Mutating a nanobody against a YitH acetyltransferase domain protein

The target was a YitH acetyltransferase (GNAT) domain-containing protein from Actinomycetes, possibly a single domain of it, and the binder was a 117-residue nanobody. All structures and effects on binding described here were computed, not measured.

Target sequence: MYYPDAVTLHEGAVPDDFLPGVDTASPGCSVKDSFATLDLTSYGFGVLFHAQWIHRPAGLPVAAAPGLRTERVATAARLRDWQDAWHGGAGAPDVFRPALLDDPSVLVLAVLDGDDLAGGAVLNRGSGPVGVSNLYATDPGGTAAIWSSAITAAADHFPGLPLVGYERGDGLTPALAGGFTVLGPLRVWLHSSSSRRRLRVG

Starting design: QVQLVESGGGLVQAGDSLRLSCAASGRTDEIDAMGWFRQAPGKERERVASIFSVDGRIDYADSVKGRFTISRDNAKRTLYLQMNTLKPEDTAVYYCAAFLDPLKSYWGQGTQVTVSS

Predicted complex (target, then binder):
Amino acid sequence: MYYPDAVTLHEGAVPDDFLPGVDTASPGCSVKDSFATLDLTSYGFGVLFHAQWIHRPAGLPVAAAPGLRTERVATAARLRDWQDAWHGGAGAPDVFRPALLDDPSVLVLAVLDGDDLAGGAVLNRGSGPVGVSNLYATDPGGTAAIWSSAITAAADHFPGLPLVGYERGDGLTPALAGGFTVLGPLRVWLHSSSSRRRLRVG
Amino acid sequence: QVQLVESGGGLVQAGDSLRLSCAASGRTDEIDAMGWFRQAPGKERERVASIFSVDGRIDYADSVKGRFTISRDNAKRTLYLQMNTLKPEDTAVYYCAAFLDPLKSYWGQGTQVTVSS
């Protein structure tokens, strides 16, 4: 699942080559600039945020998260509940579609305190490491425990693989405490949806 | 999470001015961009204006450039849209939006602006 509308995979990516395949008219159109090397301002984008890539080797000790357990989100109804918690309230946009649950490389992870959602993450096995994204805690003070739960679940479902993700601002501290280290910068660009380019219809 | 409440909409005549306000509450210090969007009946929602926190960049839709001004009062946690020289084509529900990342956005309930000729 590609939640950004484009992701650069190498430092030499050229906007003219990939932007024609991107729907810049849709709300929330974004580009993940994986090496922080692009300038998309002339294409109608602004920098939404800067972040850091983070990496965690396999096999490091994991802090306990007592009282929390994890489960795979397996139904559309449960995915809607998960998405509402991720968003922080009812009425979340339909970002995580049910078809995601059929992708064997993706694990939508719920972290539970009793019967209540305490947080979650998306784990995605790529060609090497396991990606951790969209990690959230319903209580902001609980983020470190959600990281411990996600790391444990990743080791259980994808044994022997390192983890990658990105974080920024106050989100970095609990990830680093969990054994991640910083690899390098990225930035995310968001399209303004104002059409600065020529109209393609006749 | 962020809550957004728009106000200031109404019925005005072509050529009039109107100022929309968007009060933000909750975790507003994490907002990376804000914008005004509008949706006319039977049309898709379109971006009107946006402001980015990282570099202060402001962008406008071509249809409103020179007539509309977006601004932000950080002390009051309020986003504004000053709309001058209003046209019947500006008739729409206007929405305030806040972006914390490309997937995580928060939207107000909208405020109706109706411009009669």
């Amino acid at each position: 699942m590609y939640y950004p509308d484009a992701v650069t995979l190498h430092e030499g990516a050229v906007p003219d080559d990939f932007l024609p395949g991107v729907d810049t008219a849709s709300p929330g159109c974004s580009v993940k600039d994986s090496f922080a090397t692009l300038d998309l301002t002339s294409y109608g984008f602004g920098v939404l945020f800067h972040a850091q890539w983070i990496h965690r080797p396999a096999g490091l000790p994991v802090a306990a998260a007592p009282g929390l357990r994890t489960e795979r989100v397996a139904t559309a109804a449960r995915l809607r509940d998960w998405q509402d918690a991720w968003h922080g309230g009812a009425g979340a946009p339909d970002v995580f579609r049910p078809a995601l649950l059929d992708d064997p490389s993706v694990l939508v992870l719920a972290v539970l305190d009793g019967d209540d959602l305490a947080g979650g993450a998306v784990l995605n096995r790529g060609s090497g490491p396991v990606g951790v994204s969209n990690l959230y805690a319903t209580d902001p003070g609980g983020t470190a425990a959600i990281w411990s739960s996600a790391i444990t679940a990743a080791a259980d479902h994808f044994p022997g693989l390192p983890l990658v993700g990105y974080e920024r601002g106050d989100g970095l501290t609990p990830a680093l405490a969990g054994g991640f280290t910083v690899l390098g910068p990225l930035r995310v660009w968001l399209h303004s949806s104002s059409s600065r380019r020529r109209l393609r219809v006749g | 999470q962020v809550q957004l409440v728009e106000s200031g909409g109404g019925l005005v005549q072509a050529g009039d001015s109107l100022r929309l306000s968007c009060a933000a509450s909750g975790r507003t210090d994490e907002i990376d961009a804000m914008g005004w969007f509008r949706q006319a009946p039977g049309k898709e929602r379109e971006r009107v204006a946006s402001i980015f926190s990282v570099d202060g960049r402001i962008d406008y839709a071509d249809s409103v450039k020179g007539r509309f001004t977006i601004s932000r009062d950080n002390a009051k946690r309020t986003l504004y849209l000053q709309m001058n020289t209003l046209k019947p084509e500006d008739t729409a529900v206007y929405y305030c939006a806040a972006f914390l990342d490309p997937l995580k956005s928060y939207w107000g309930q909208g405020t109706q602006v109706t411009v009669s000729s």

Residues are numbered sequentially along each chain, not by an antibody scheme. In the starting model, the binder's CDR2 lay against the target strand running from F45 to H50 and reached target L190 and S192. CDR1 met the same strand and formed a salt bridge with target R168. CDR3 stretched from there to the helical target residues W86 and H87, while the framework touched target G88 and S192. Each step was compared with the parent sequence, meaning the best design up to that point.

The first step was R57→K in CDR2, where the arginine packed against target T41 and F45 and hydrogen-bonded to their backbone. Predicted binding was reduced, and the variant could not be placed reliably on the target. Lysine keeps the charge but is shorter and lacks the flat guanidinium group, which was probably what bridged those backbone atoms.

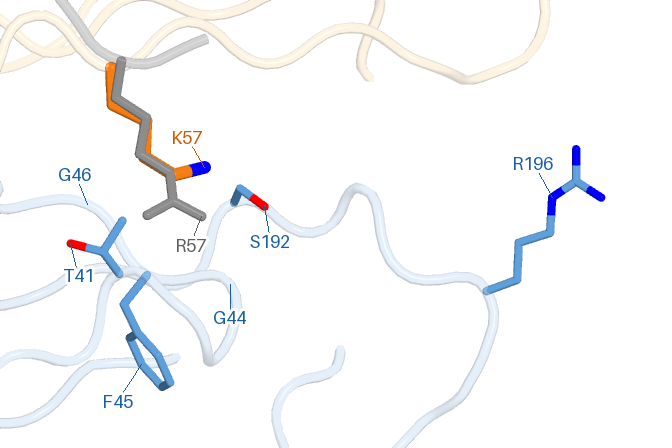
R57→K near target T41, G44 and F45, with the old side chain in gray, the new one in orange and target residues in blue. Here and below, any dashes link polar atoms that lie close in one sampled model; the discussion ignores those that don't recur across predictions.

L103→F changed a CDR3 leucine that rested against target Y3 and V95. The mutation reduced predicted binding and left the binder's position uncertain. Both residues are hydrophobic, so the likely problem was shape: a rigid ring may not fit where a branched aliphatic side chain did.

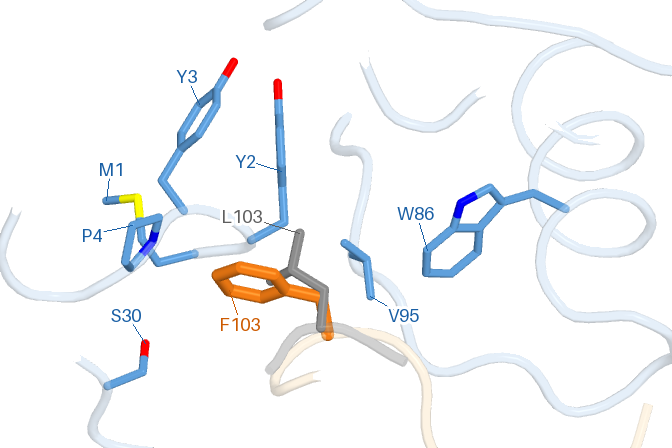
L103→F among target Y3, W86 and V95.

Next came V54→T + P102→R. The CDR2 valine touched target V47 and H50, and the CDR3 proline sat against target S30, L48 and V188. Predicted binding was reduced, with no dependable model of the complex. Threonine adds a hydroxyl to a packing contact, and arginine brings bulk and positive charge to a strand surface that includes target K32. Either could have been responsible.

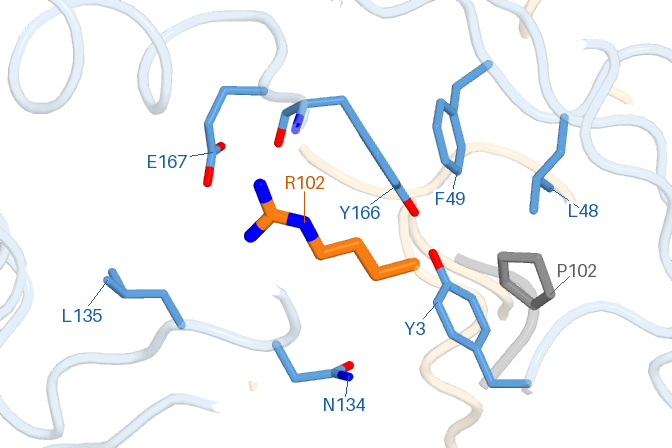
P102→R, laid onto the earlier design's pose, near target L48, F49 and Y166.

V54→I enlarged the same valine beside target V47 and H50. Predicted binding was essentially unchanged, and the mutation was not kept. Isoleucine touched the same residues, suggesting that the extra carbon had room but found nothing new to pack against.

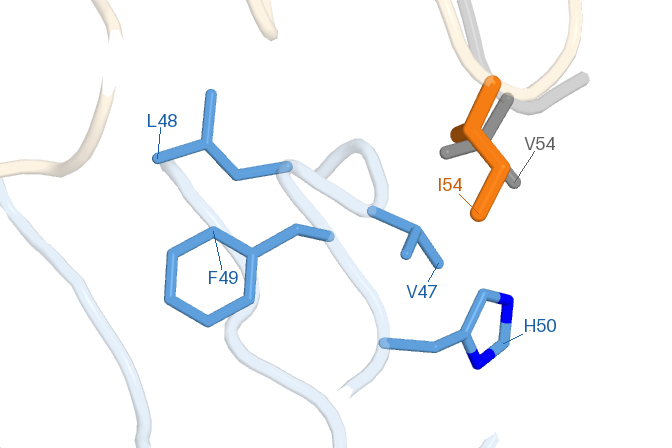
V54→I beside target V47 and H50.

D59→Q replaced a CDR2 aspartate that lay against S192, in a target loop. This reduced predicted binding, and no trustworthy placement emerged. Glutamine is longer and neutral, so the site may have needed aspartate's short reach, its charge, or both.

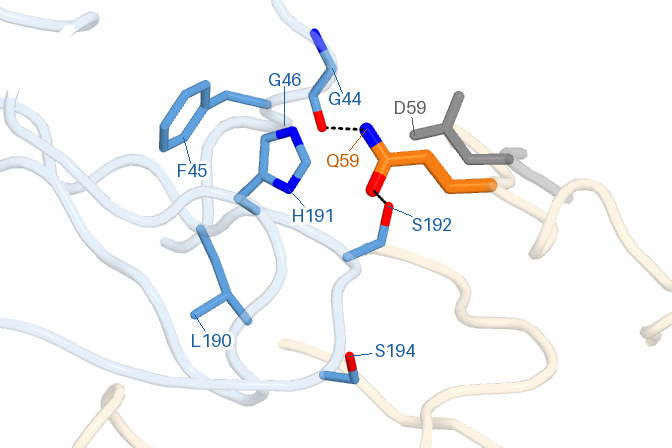
D59→Q near target L190, H191 and S192.

In K104→R, the mutated CDR3 lysine had packed on target W86 and hydrogen-bonded to its backbone. Predicted binding stayed about level, so the parent sequence was retained. Arginine kept the packing but lost the hydrogen bond. Elsewhere, binder F52 gained contact with target S192 and binder D55 with target G46 and V47, while framework R47 stopped packing on S192. These gains and losses may have offset one another.

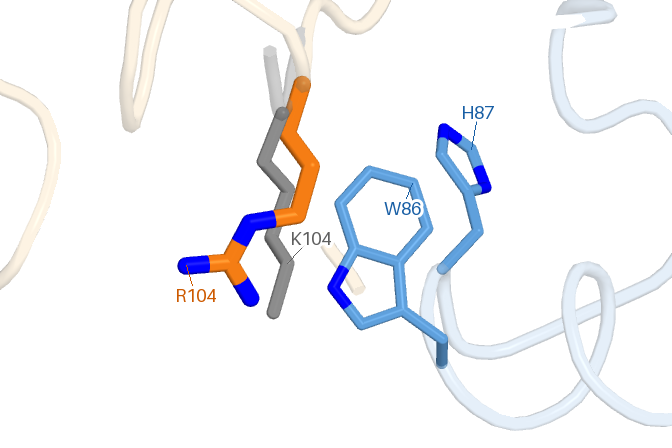
K104→R beside target W86 and H87.

D59→E + L103→F combined mutations at the aspartate touching target S192 and the leucine touching target Y3 and V95. Predicted binding was reduced, and the binding geometry was unresolved. L103→F had already been unfavorable alone, so this step could not show whether the longer acid at position 59 was tolerated.

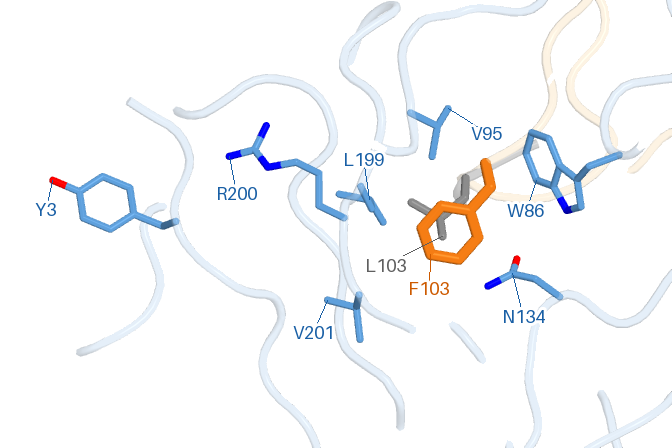
L103→F from the double mutant, near target Y3, W86 and V95.

F99→S removed a CDR3 ring that leaned on target L190. The result was reduced predicted binding, without a reliable structure to inspect. Serine was probably too short to cover the leucine, although the ring may also have supported the binder's own loop.

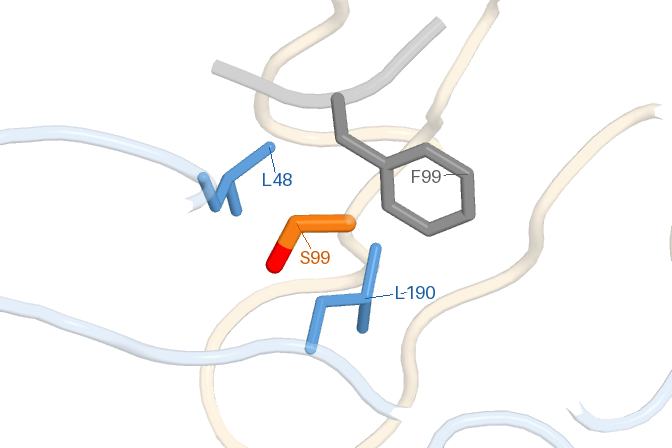
F99→S near target L48 and L190.

A33→I altered a CDR1 alanine that only grazed target L48. Predicted binding was reduced here, and the variant found no well-defined position. A light contact need not mean spare room, and the β-branched isoleucine may have crowded the target or neighboring binder residues.

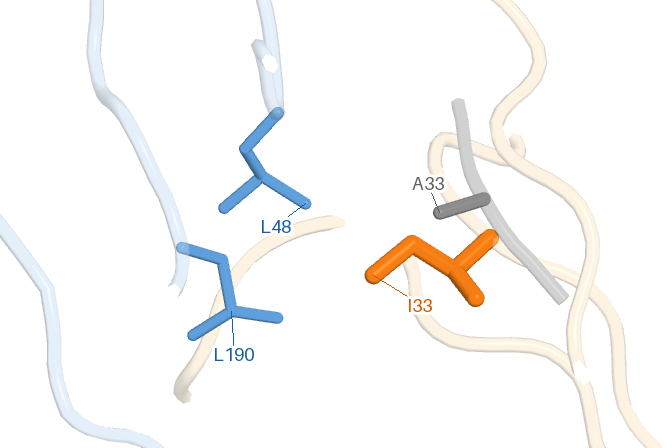
A33→I near target L48 and L190.

D55→V + R57→I made two CDR2 positions hydrophobic. The aspartate had just brushed target V47, whereas the arginine packed on target T41 and F45 and bonded to their backbone. The pair reduced predicted binding and gave no credible arrangement of the complex. Isoleucine's side chain cannot donate hydrogen bonds, which would fit the earlier lysine result, but the contribution of D55→V could not be separated.

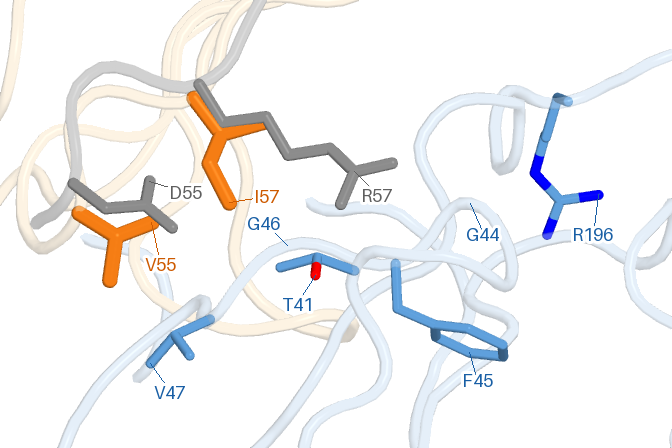
D55→V + R57→I along target T41, F45, G46 and V47.

F52→W enlarged the CDR2 ring that lay against target G46 and L190. With tryptophan, predicted binding was reduced and the placement became doubtful. Glycine lets a ring approach the strand backbone closely, and the larger indole may have overfilled that space.

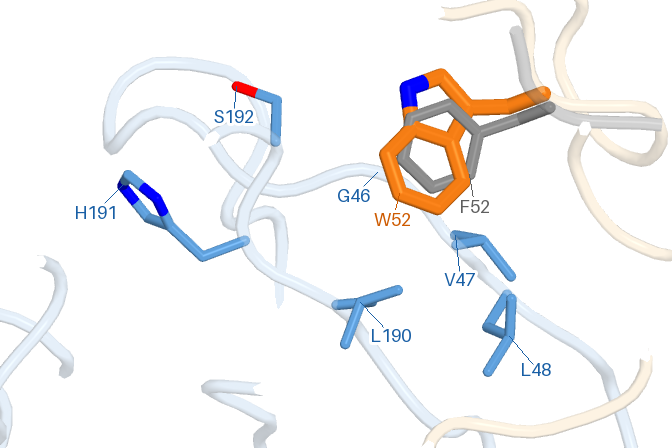
F52→W near target G46, L190 and S192.

F52→M put a flexible chain in place of the same ring on target G46 and L190. It too reduced predicted binding, again without a settled model. Taken with the tryptophan result, this suggested that the site needed phenylalanine's size and flat face, beyond hydrophobicity alone.

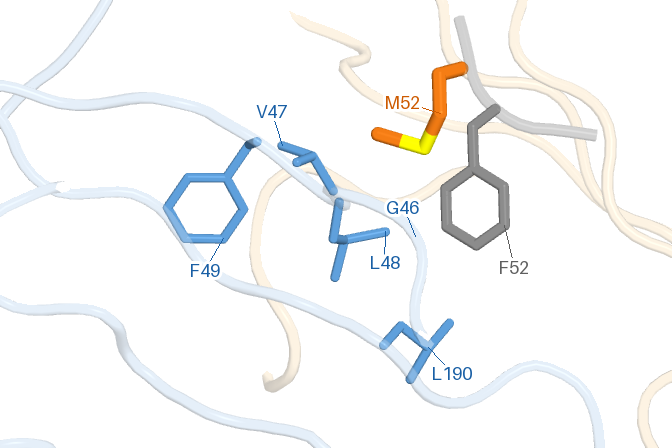
F52→M near target G46, L48 and L190.

L100→I changed a CDR3 residue whose backbone hydrogen-bonded to target R168. Predicted binding was improved, and this variant became the parent sequence. The backbone bond persisted, while in CDR2, F52 gained packing on target S192 and D59 gained a hydrogen bond to it. The isoleucine side chain made no new target contact, so the benefit was probably indirect, perhaps from β-branching restraining the loop.

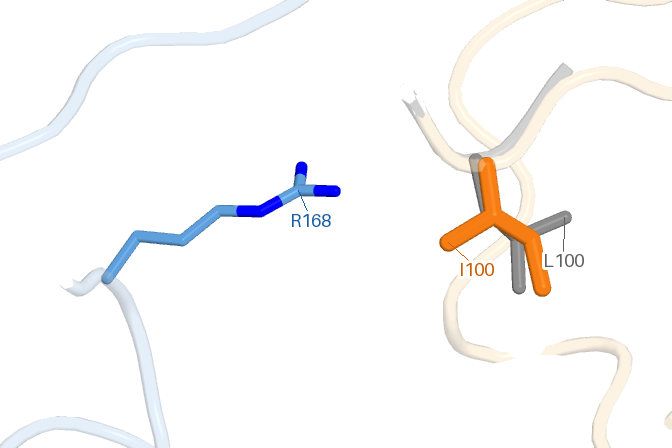
L100→I beside target R168.

D32→G + F99→R was made on that new parent. Binder D32, in CDR1, packed against target L48 and F49 and formed the salt bridge with target R168, while F99 no longer held any consistent contact with the target. Predicted binding was greatly improved, and both mutations were carried forward.

G32 only skimmed target V47 and L48, and the salt bridge was gone. R99 packed on target L48 and L190, despite lying near the like charge of target R197. Binder D55 gained packing on target G46 and V47, and framework R47 lost its packing on target S192. Removing an acid from beside hydrophobic residues may have helped, and arginine's long carbon chain could cover the leucines as serine could not. Neither mutation was tried alone, so the gain belonged to the pair.

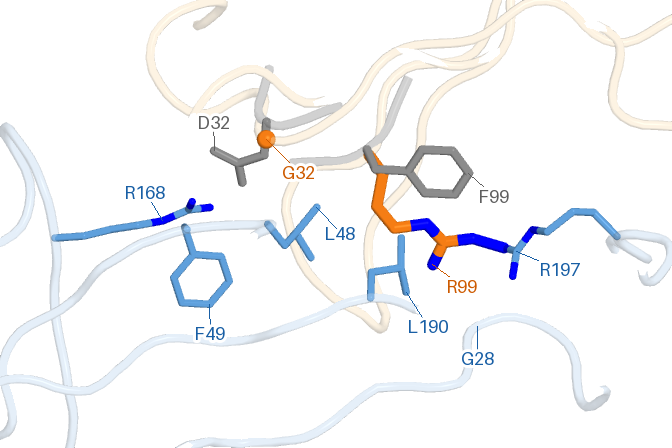
D32→G + F99→R near target L48, F49, R168, L190 and R197.

P102→E replaced the CDR3 proline resting on target S30, L48 and V188. The mutation improved predicted binding and joined the parent sequence. Glutamate formed a salt bridge with target K32, hydrogen-bonded to target Y166 and packed against target F49 and V188. Next to it, binder L103 gained contact with target F96. The acid probably satisfied polar partners that proline could not, consistent with the poorer result when arginine occupied this position alongside V54→T.

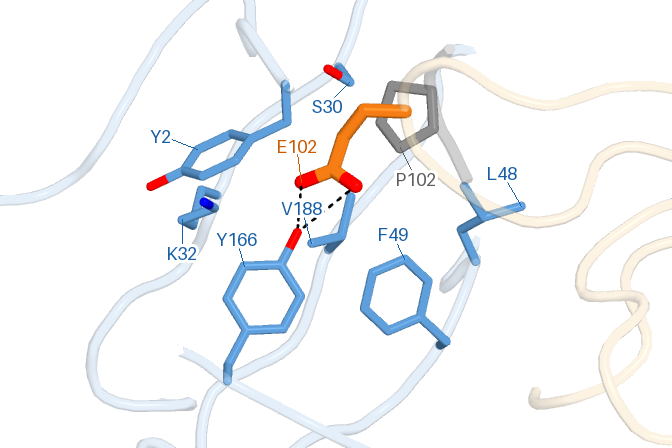
P102→E among target K32, F49, Y166 and V188.

S105→E changed a CDR3 serine that hydrogen-bonded to target H87 through its own backbone. Predicted binding was effectively unchanged, and the parent sequence stood. The bond survived, as it did not require the side chain. Binder Q1 gained a hydrogen bond to the backbone of target G88 and binder R27 a salt bridge with target D170, while binder K104 lost packing on target H87. These shifts brought no evident net benefit.

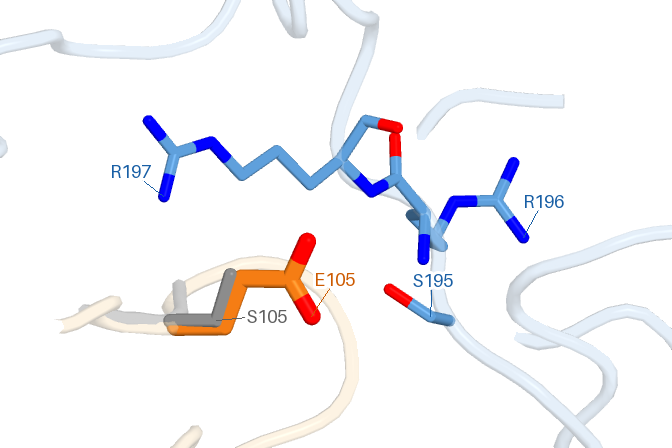
S105→E shown with target S195, R196 and R197.

The best design overall carried D32→G + F99→R + L100→I + P102→E. Its predicted binding was greatly improved over the start, and its interface was modelled with confidence.

Final design: QVQLVESGGGLVQAGDSLRLSCAASGRTDEIGAMGWFRQAPGKERERVASIFSVDGRIDYADSVKGRFTISRDNAKRTLYLQMNTLKPEDTAVYYCAARIDELKSYWGQGTQVTVSS

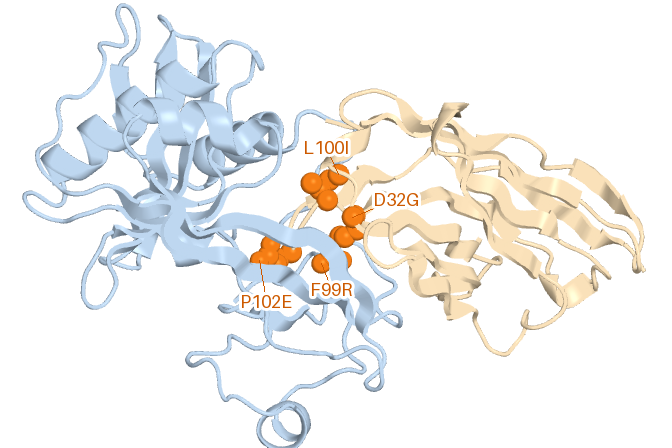
The final complex, with the target in pale blue, the binder in pale orange and side chains that differ from the start as orange spheres.

For this target, the predictions favored a binder that covered the hydrophobic strand surface and matched the polar groups around it. In CDR2, that meant phenylalanine at 52 against target G46 and L190, arginine at 57 for the backbone of target T41 and F45, and aspartate at 59 beside target S192. Position 54 accepted valine or isoleucine. In CDR1, the preferred design had alanine at 33 and glycine at 32, the latter paired with arginine at CDR3 position 99 over target L48 and L190.

Elsewhere in CDR3, the predictions favored isoleucine at 100, glutamate at 102 facing target K32 and Y166, and leucine at 103 against target W86, V95 and F96. Positions 104 to 106 held target W86 and H87 through packing and hydrogen bonds involving backbone atoms, with arginine tolerated at 104 and glutamate at 105. They argued against extra bulk at 33, 52 or 103, methionine at 52, lysine at 57, glutamine at 59 and serine at 99.